User: The target is a type II toxin-antitoxin system HicA family toxin from Piscirickettsia salmonis, and the binder is a nanobody.

Target sequence: MWFLLLSDKLDYNINIVTELMPISGKSVIRQLEKYGWKHTRTSGSHHIMKKQGLPPISVPVHANRDLGRGILKKIEKATGVTFE

Starting nanobody: QVQLQESGGGLVQAGGSLRLSCAASGSNVSKYNRTWYRQAPGKQREWVATMMFDNEAFYASSVEGRFTLSRDNAKNTVYLQMNSLKPEDTAVYYCNLARGADEYWGQGTQVTVSS

This is the structural model for those sequences.
Amino acid sequence: MWFLLLSDKLDYNINIVTELMPISGKSVIRQLEKYGWKHTRTSGSHHIMKKQGLPPISVPVHANRDLGRGILKKIEKATGVTFE
Amino acid sequence: QVQLQESGGGLVQAGGSLRLSCAASGSNVSKYNRTWYRQAPGKQREWVATMMFDNEAFYASSVEGRFTLSRDNAKNTVYLQMNSLKPEDTAVYYCNLARGADEYWGQGTQVTVSS
């Protein structure tokens, strides 16, 4: 069975999680700033972001390269932000 | 896989101190943030403090100056020293480790601060 014959919402939910748009670390930081996250410092390639009441997060920045999907999912889960 | 075990909770009078421990098992656990959360009855779970992967500590404003994080690399354990405890600190304290998209949680340890 290479694919489902009928589209189910449960299967689409799984696929939605895995089909995030490609986005760079720089763009994620800019969008996070719109949602009240502030850049505090950098540790190597990681930019540390803070928002009151939430744990700090790190966003890796490698020029204009896109974030890996696993890292992007982690940031979305930790912040509640969906990136575009 | 990673397993987390909290310990050190108990009953203490206001103004007292406790030290919580979060022991981690699993490979390469020191490369990831270790975070403390707490949840009081009827309230949402709230962030308390995070030991970052680079060993810098961050604290919620409600605990800053009273709580201190430290780490013992030989035991893969992060400690939360809680001083000047208040009744508002009463909660179940949970340890968290995030590795990529996966999160690992301990079972929690109860802290009760009486007046």

How does this design sit?

Advisor: All structures and binding effects here are computed, not measured. Numbering is sequential along each chain.

Framework residues Y37 and W47 rest on the target loop around P55. CDR2 covers the neighboring strands: M52, F53 and F58 all touch target I48, while D54 and E56 form salt bridges with target R41. In CDR3, E103 pairs with target K77.

User: What does the binder mutation pair T50→V + E56→S do?

Advisor: In CDR2, T50 lies against target P56, and E56 both touches and pairs with target R41. The candidate ranks far worse. No reliable pose emerges, so the cause could be the missing hydroxyl at 50, the shorter side chain at 56, or both.

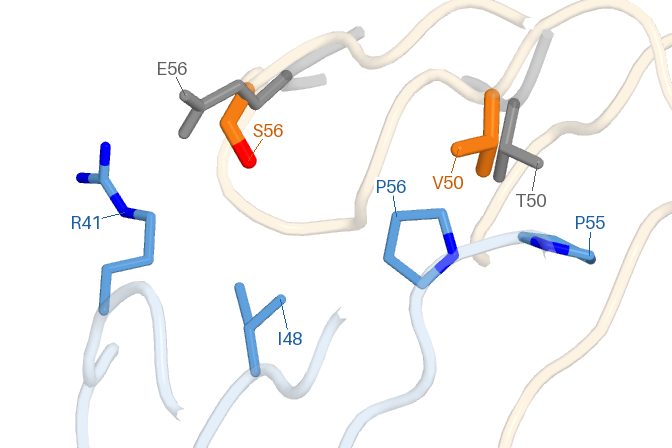
T50→V + E56→S near target R41, I48, P55 and P56, with old side chains gray, new ones orange and target residues blue. Each close-up shows one of several predicted models, with close polar atoms joined by dashes; the text counts only contacts that most of the models share.

User: And D54→R + F58→M + E103→L?

Advisor: D54 engages target R41 and S43, F58 covers target I48, K50 and P56, and E103 pairs with target K77. The change is predicted to diminish binding sharply, leaving no dependable pose. Placing arginine beside the target's positive R41 is a plausible culprit.

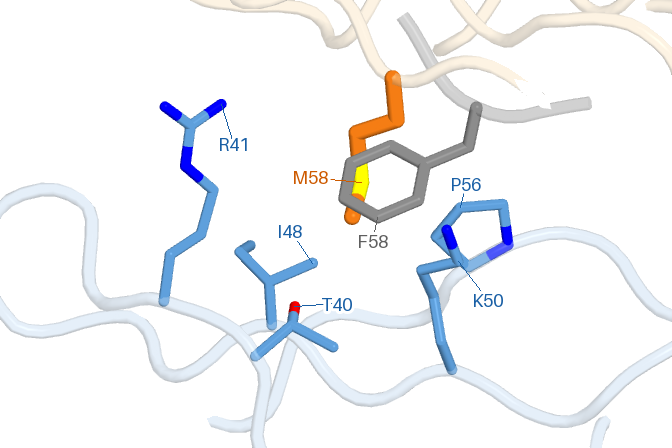
F58→M near target R41, I48, K50 and P56.

User: How about F58→Y + A98→S + E103→D?

Advisor: Besides the F58 and E103 contacts just described, CDR3's A98 grazes target K74. The modelled interaction gets stronger, and this becomes the current lead.

Y58 hydrogen-bonds to target R41 while still touching K50 and P56. S98 and the backbones of binder G100 and D102 hydrogen-bond to target K74, and binder A101 meets target G70. The new bonds may outweigh the salt bridges lost at binder positions 56 and 103, though no single mutation can take the credit.

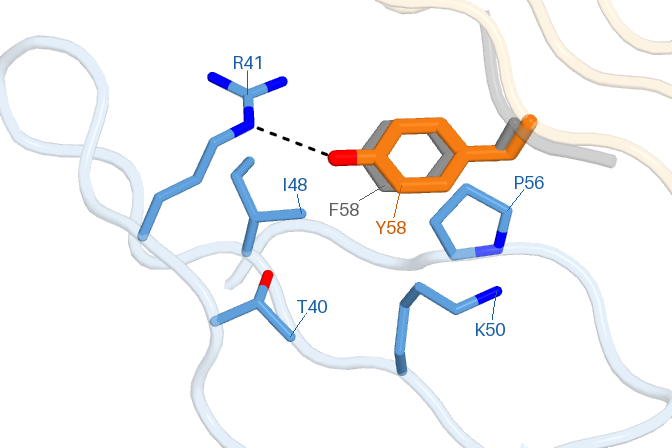
F58→Y near target R41, K50 and P56.

User: From that lead, what about F53→M + R99→M + G100→D?

Advisor: F53 rests on target S43, H46 and I48, R99 brushes target K74, and G100's backbone bonds to that lysine. The candidate ranks about the same, so the lead stays.

M53 finds no steady partner, and M99 and D100 make only glancing contact. Binder A101 and D102 lose their contacts too, but S98's backbone now bonds to target K74 and D103 pairs with target K77, perhaps compensating.

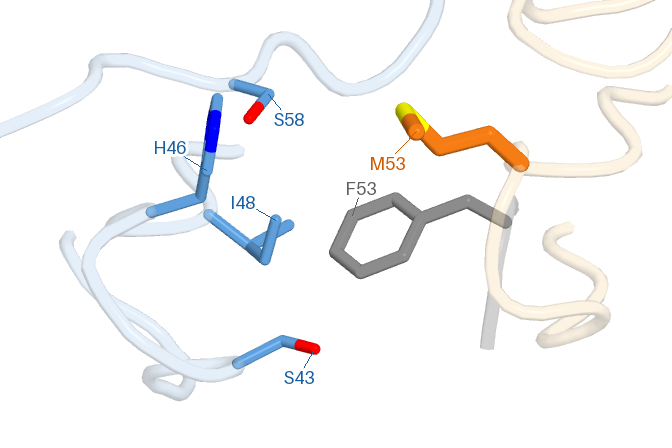
F53→M near target S43, H46 and I48.

User: What happens with F53→Y + Y58→F + S98→G?

Advisor: F53 sits on the target's strands, while Y58 and S98 hydrogen-bond to target R41 and K74, respectively. The combination is computed to be highly unfavorable and yields no trustworthy pose. Removing both bonding hydroxyls may be responsible.

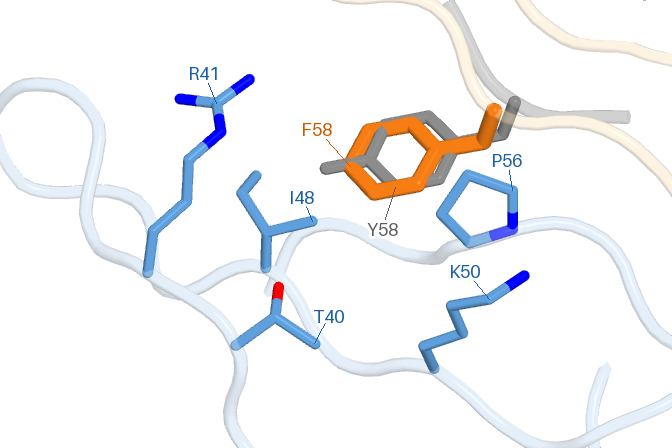
Y58→F near target R41, K50 and P56.

User: And N33→I + S98→F + G100→P?

Advisor: N33, in CDR1, skims target S58, while S98 and G100 bond to target K74. This is predicted to destabilize the complex severely. With no credible pose, one can only infer that a bulky ring and a rigid proline disturb CDR3's fit around the lysine.

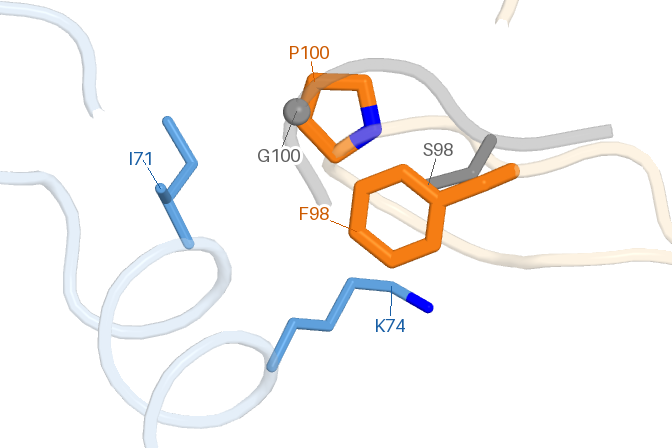
S98→F + G100→P near target I71 and K74.

User: What about Y58→F + D103→E?

Advisor: Y58 bonds to target R41, and D103 has no steady partner. The modelled interaction gets weaker. F58 still touches target K50 and P56, E103 only grazes target K74, and binder E56 regains its salt bridge with target R41. That bridge apparently cannot replace the tyrosine's hydrogen bond.

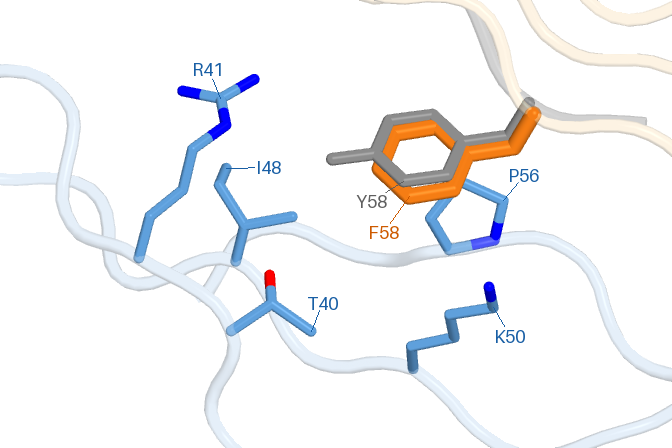
Y58→F near target R41, K50 and P56.

User: How does N33→F + D102→S fare?

Advisor: N33 lightly touches target S58, and D102 bonds to target K74 through its backbone. The candidate ranks much worse, with no reliable pose. Serine could make the same backbone bond, so the contacts do not explain the drop.

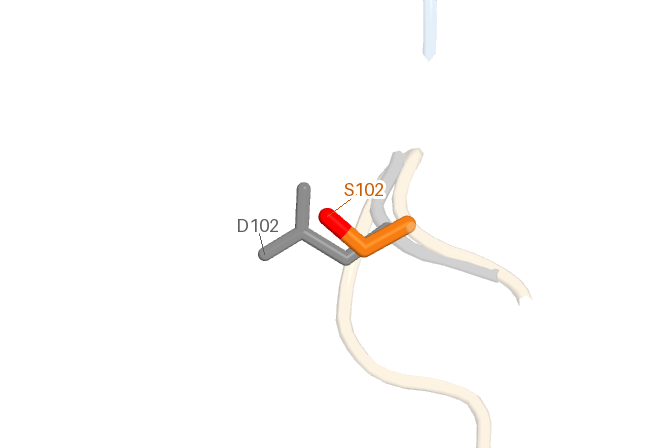
D102→S, with no target residue close enough to be drawn.

User: And F53→S + A101→V?

Advisor: F53 covers target S43, H46 and I48, and A101 touches G70 on the target's helix. Binding is predicted to diminish greatly. The pose shifts, with S53 lacking a steady contact and V101 still on target G70. Which mutation drives the shift is unclear.

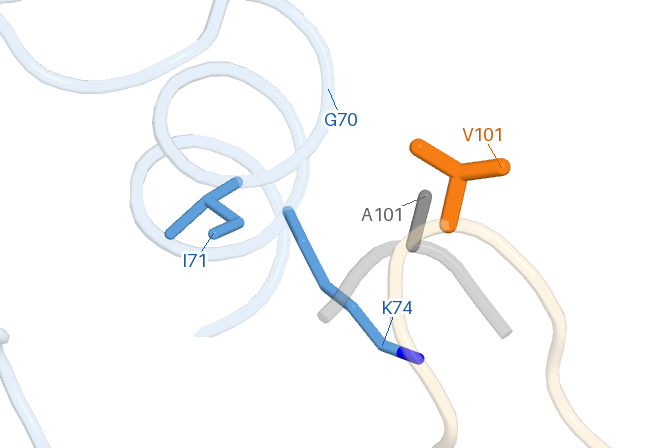
A101→V near target G70, I71 and K74, with the old binder laid onto the new pose.

User: What does E56→V + A101→V do?

Advisor: In the current lead, E56 lies against target R41 without a salt bridge, and A101 touches target G70. The pair is predicted to boost binding and becomes the new lead.

V56 keeps the R41 contact, and V101 reaches target I71 as well as G70, although binder F53 loses target I48. Valine probably suits both the arginine's hydrocarbon stem and the helix's nonpolar patch. The earlier loss with V101 thus seems to depend on context.

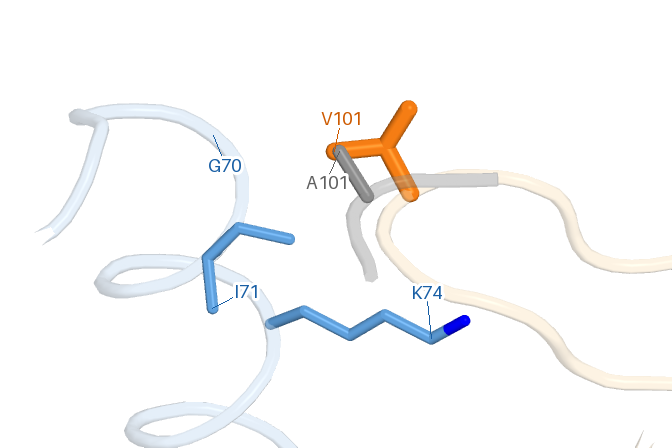
A101→V near target G70, I71 and K74.

User: Building on that, what about Y58→W + G100→A + V101→G?

Advisor: Y58 and G100 bond to target R41 and K74, respectively, and V101 covers target G70 and I71. This candidate ranks far below the current lead.

W58 touches target T40, K50 and P56 but makes no bond to R41. A100 meets target I71, G101 only skims the helix, and binder 98 and 100 both lose their bonds to target K74. The added packing likely cannot offset these losses.

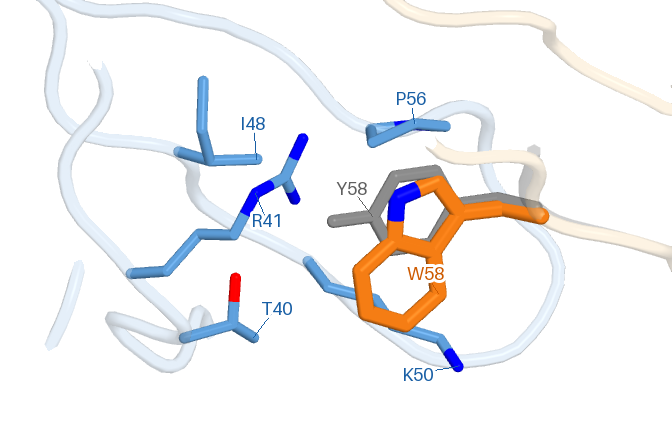
Y58→W near target T40, R41, K50 and P56.

User: And Y58→F + G100→S + V101→N?

Advisor: The same residues change, with their holds on target R41, K74 and the G70–I71 patch. The result is computed to be unfavorable.

F58 rests on target I48, K50 and P56 without bonding to R41. S100 keeps the backbone bond to target K74 and touches I71, but binder S98 loses its bond. N101 hardly meets the helix, perhaps because its polar amide suits that patch poorly.

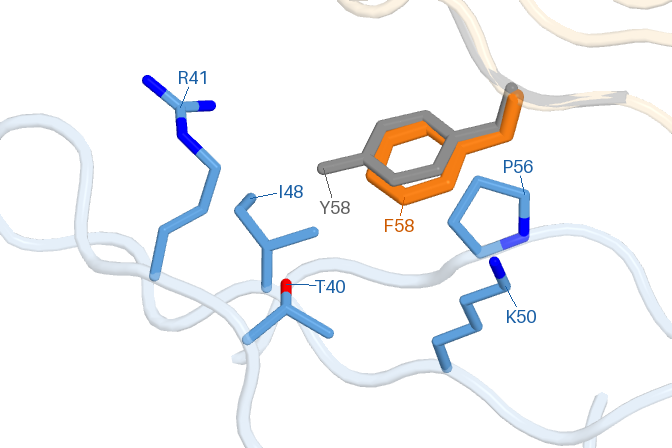
Y58→F near target R41, I48, K50 and P56.

User: How about Y58→R + V101→T?

Advisor: Y58 sits by target R41 and K50, and V101 on target G70 and I71. The modelled interaction gets much weaker, and no dependable pose remains. Arginine may be repelled by those positive neighbors, and threonine adds polarity at a nonpolar contact.

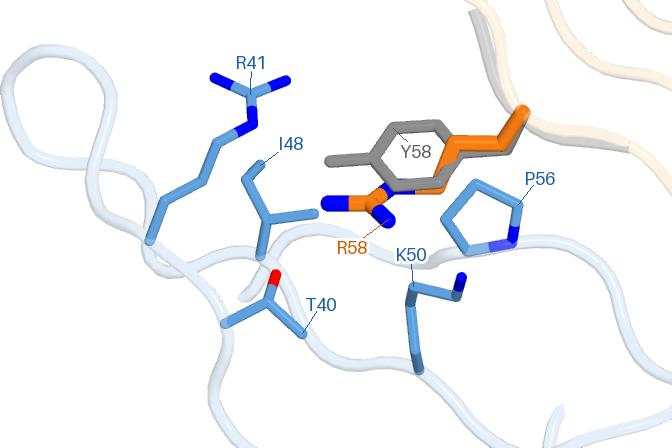
Y58→R near target R41, K50 and P56, with the variant laid onto the earlier design's pose.

User: What happens with N33→D + M52→F + F53→S?

Advisor: N33 now has no steady contact, M52 lies on target I48 and P56, and F53 touches target S43 and H46. Predicted binding is essentially unchanged, and the lead stays.

F52 keeps methionine's partners, D33 and S53 have none, and binder W47 loses target G53. The ring at binder 53 seems dispensable here, possibly because F52 compensates.

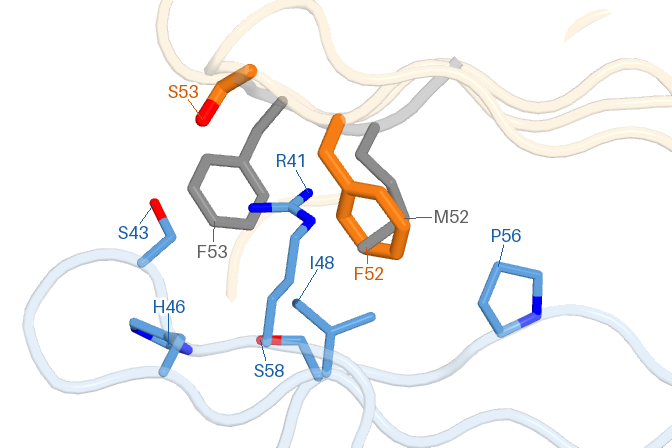
M52→F + F53→S near target S43, H46, I48 and P56.

User: And F53→K + G100→S?

Advisor: F53 touches target S43 and H46, and G100 bonds to target K74. The pair is predicted to destabilize the complex badly, with no credible pose. S100 kept that bond in an earlier candidate, so suspicion leans toward the lysine, another positive charge facing a basic surface.

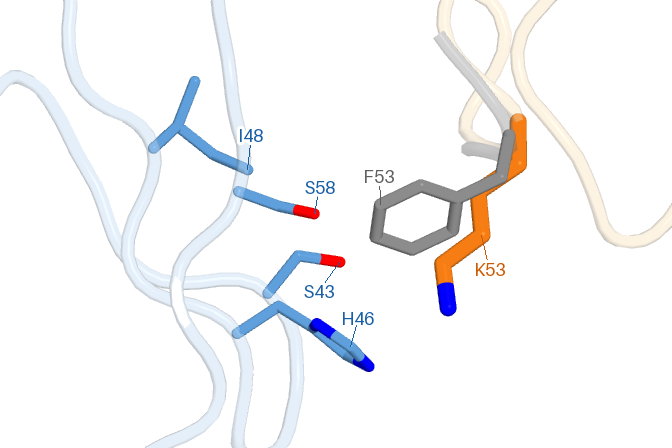
F53→K near target S43, H46 and I48, with the variant laid onto the earlier design's pose.

User: What about Y58→F + V101→A?

Advisor: Y58 bonds to target R41, and V101 covers target G70 and I71. The candidate ranks worse. A101 still touches both helix residues, and F58 keeps target K50 and P56, so the missing hydrogen bond is a likely cause, though alanine's smaller surface may contribute.

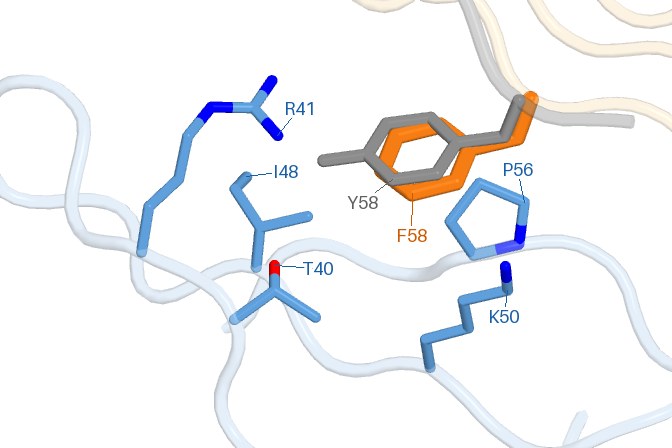
Y58→F near target R41, K50 and P56.

User: Which design is best overall?

Advisor: The current lead, carrying E56→V + F58→Y + A98→S + A101→V + E103→D. It ranks far better than the start, and its predicted interface is moderately confident.

Final sequence: QVQLQESGGGLVQAGGSLRLSCAASGSNVSKYNRTWYRQAPGKQREWVATMMFDNVAYYASSVEGRFTLSRDNAKNTVYLQMNSLKPEDTAVYYCNLSRGVDDYWGQGTQVTVSS

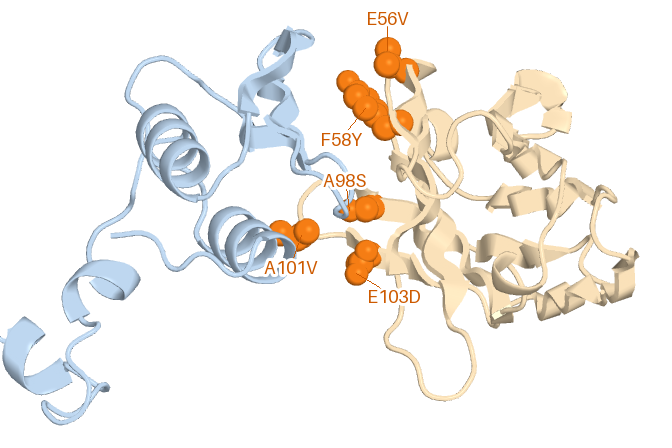
The whole final complex, with the target pale blue, the binder pale orange and side chains that differ from the start as orange spheres.

User: What does this target want from a binder?

Advisor: The predictions favor gripping both its strands and its helix, though mutations always came in groups, so individual roles are inferred.

On the strands and adjoining loop, they favor binder W47, T50 and a nonpolar residue at 52 around target P56 and I48. Target R41 is met by aspartate at binder 54, valine at 56 and tyrosine at 58. Every candidate that replaces that tyrosine ranks worse.

On the helix, they favor serine at binder 98 and the backbones of 100 and 102 bonding to target K74, with valine at 101 on target G70 and I71. The salt bridges from binder 56 and 103 appear expendable.

They disfavor positive side chains at binder 53, 54 and 58, bulk at 98, proline at 100, and glycine or polar residues at 101.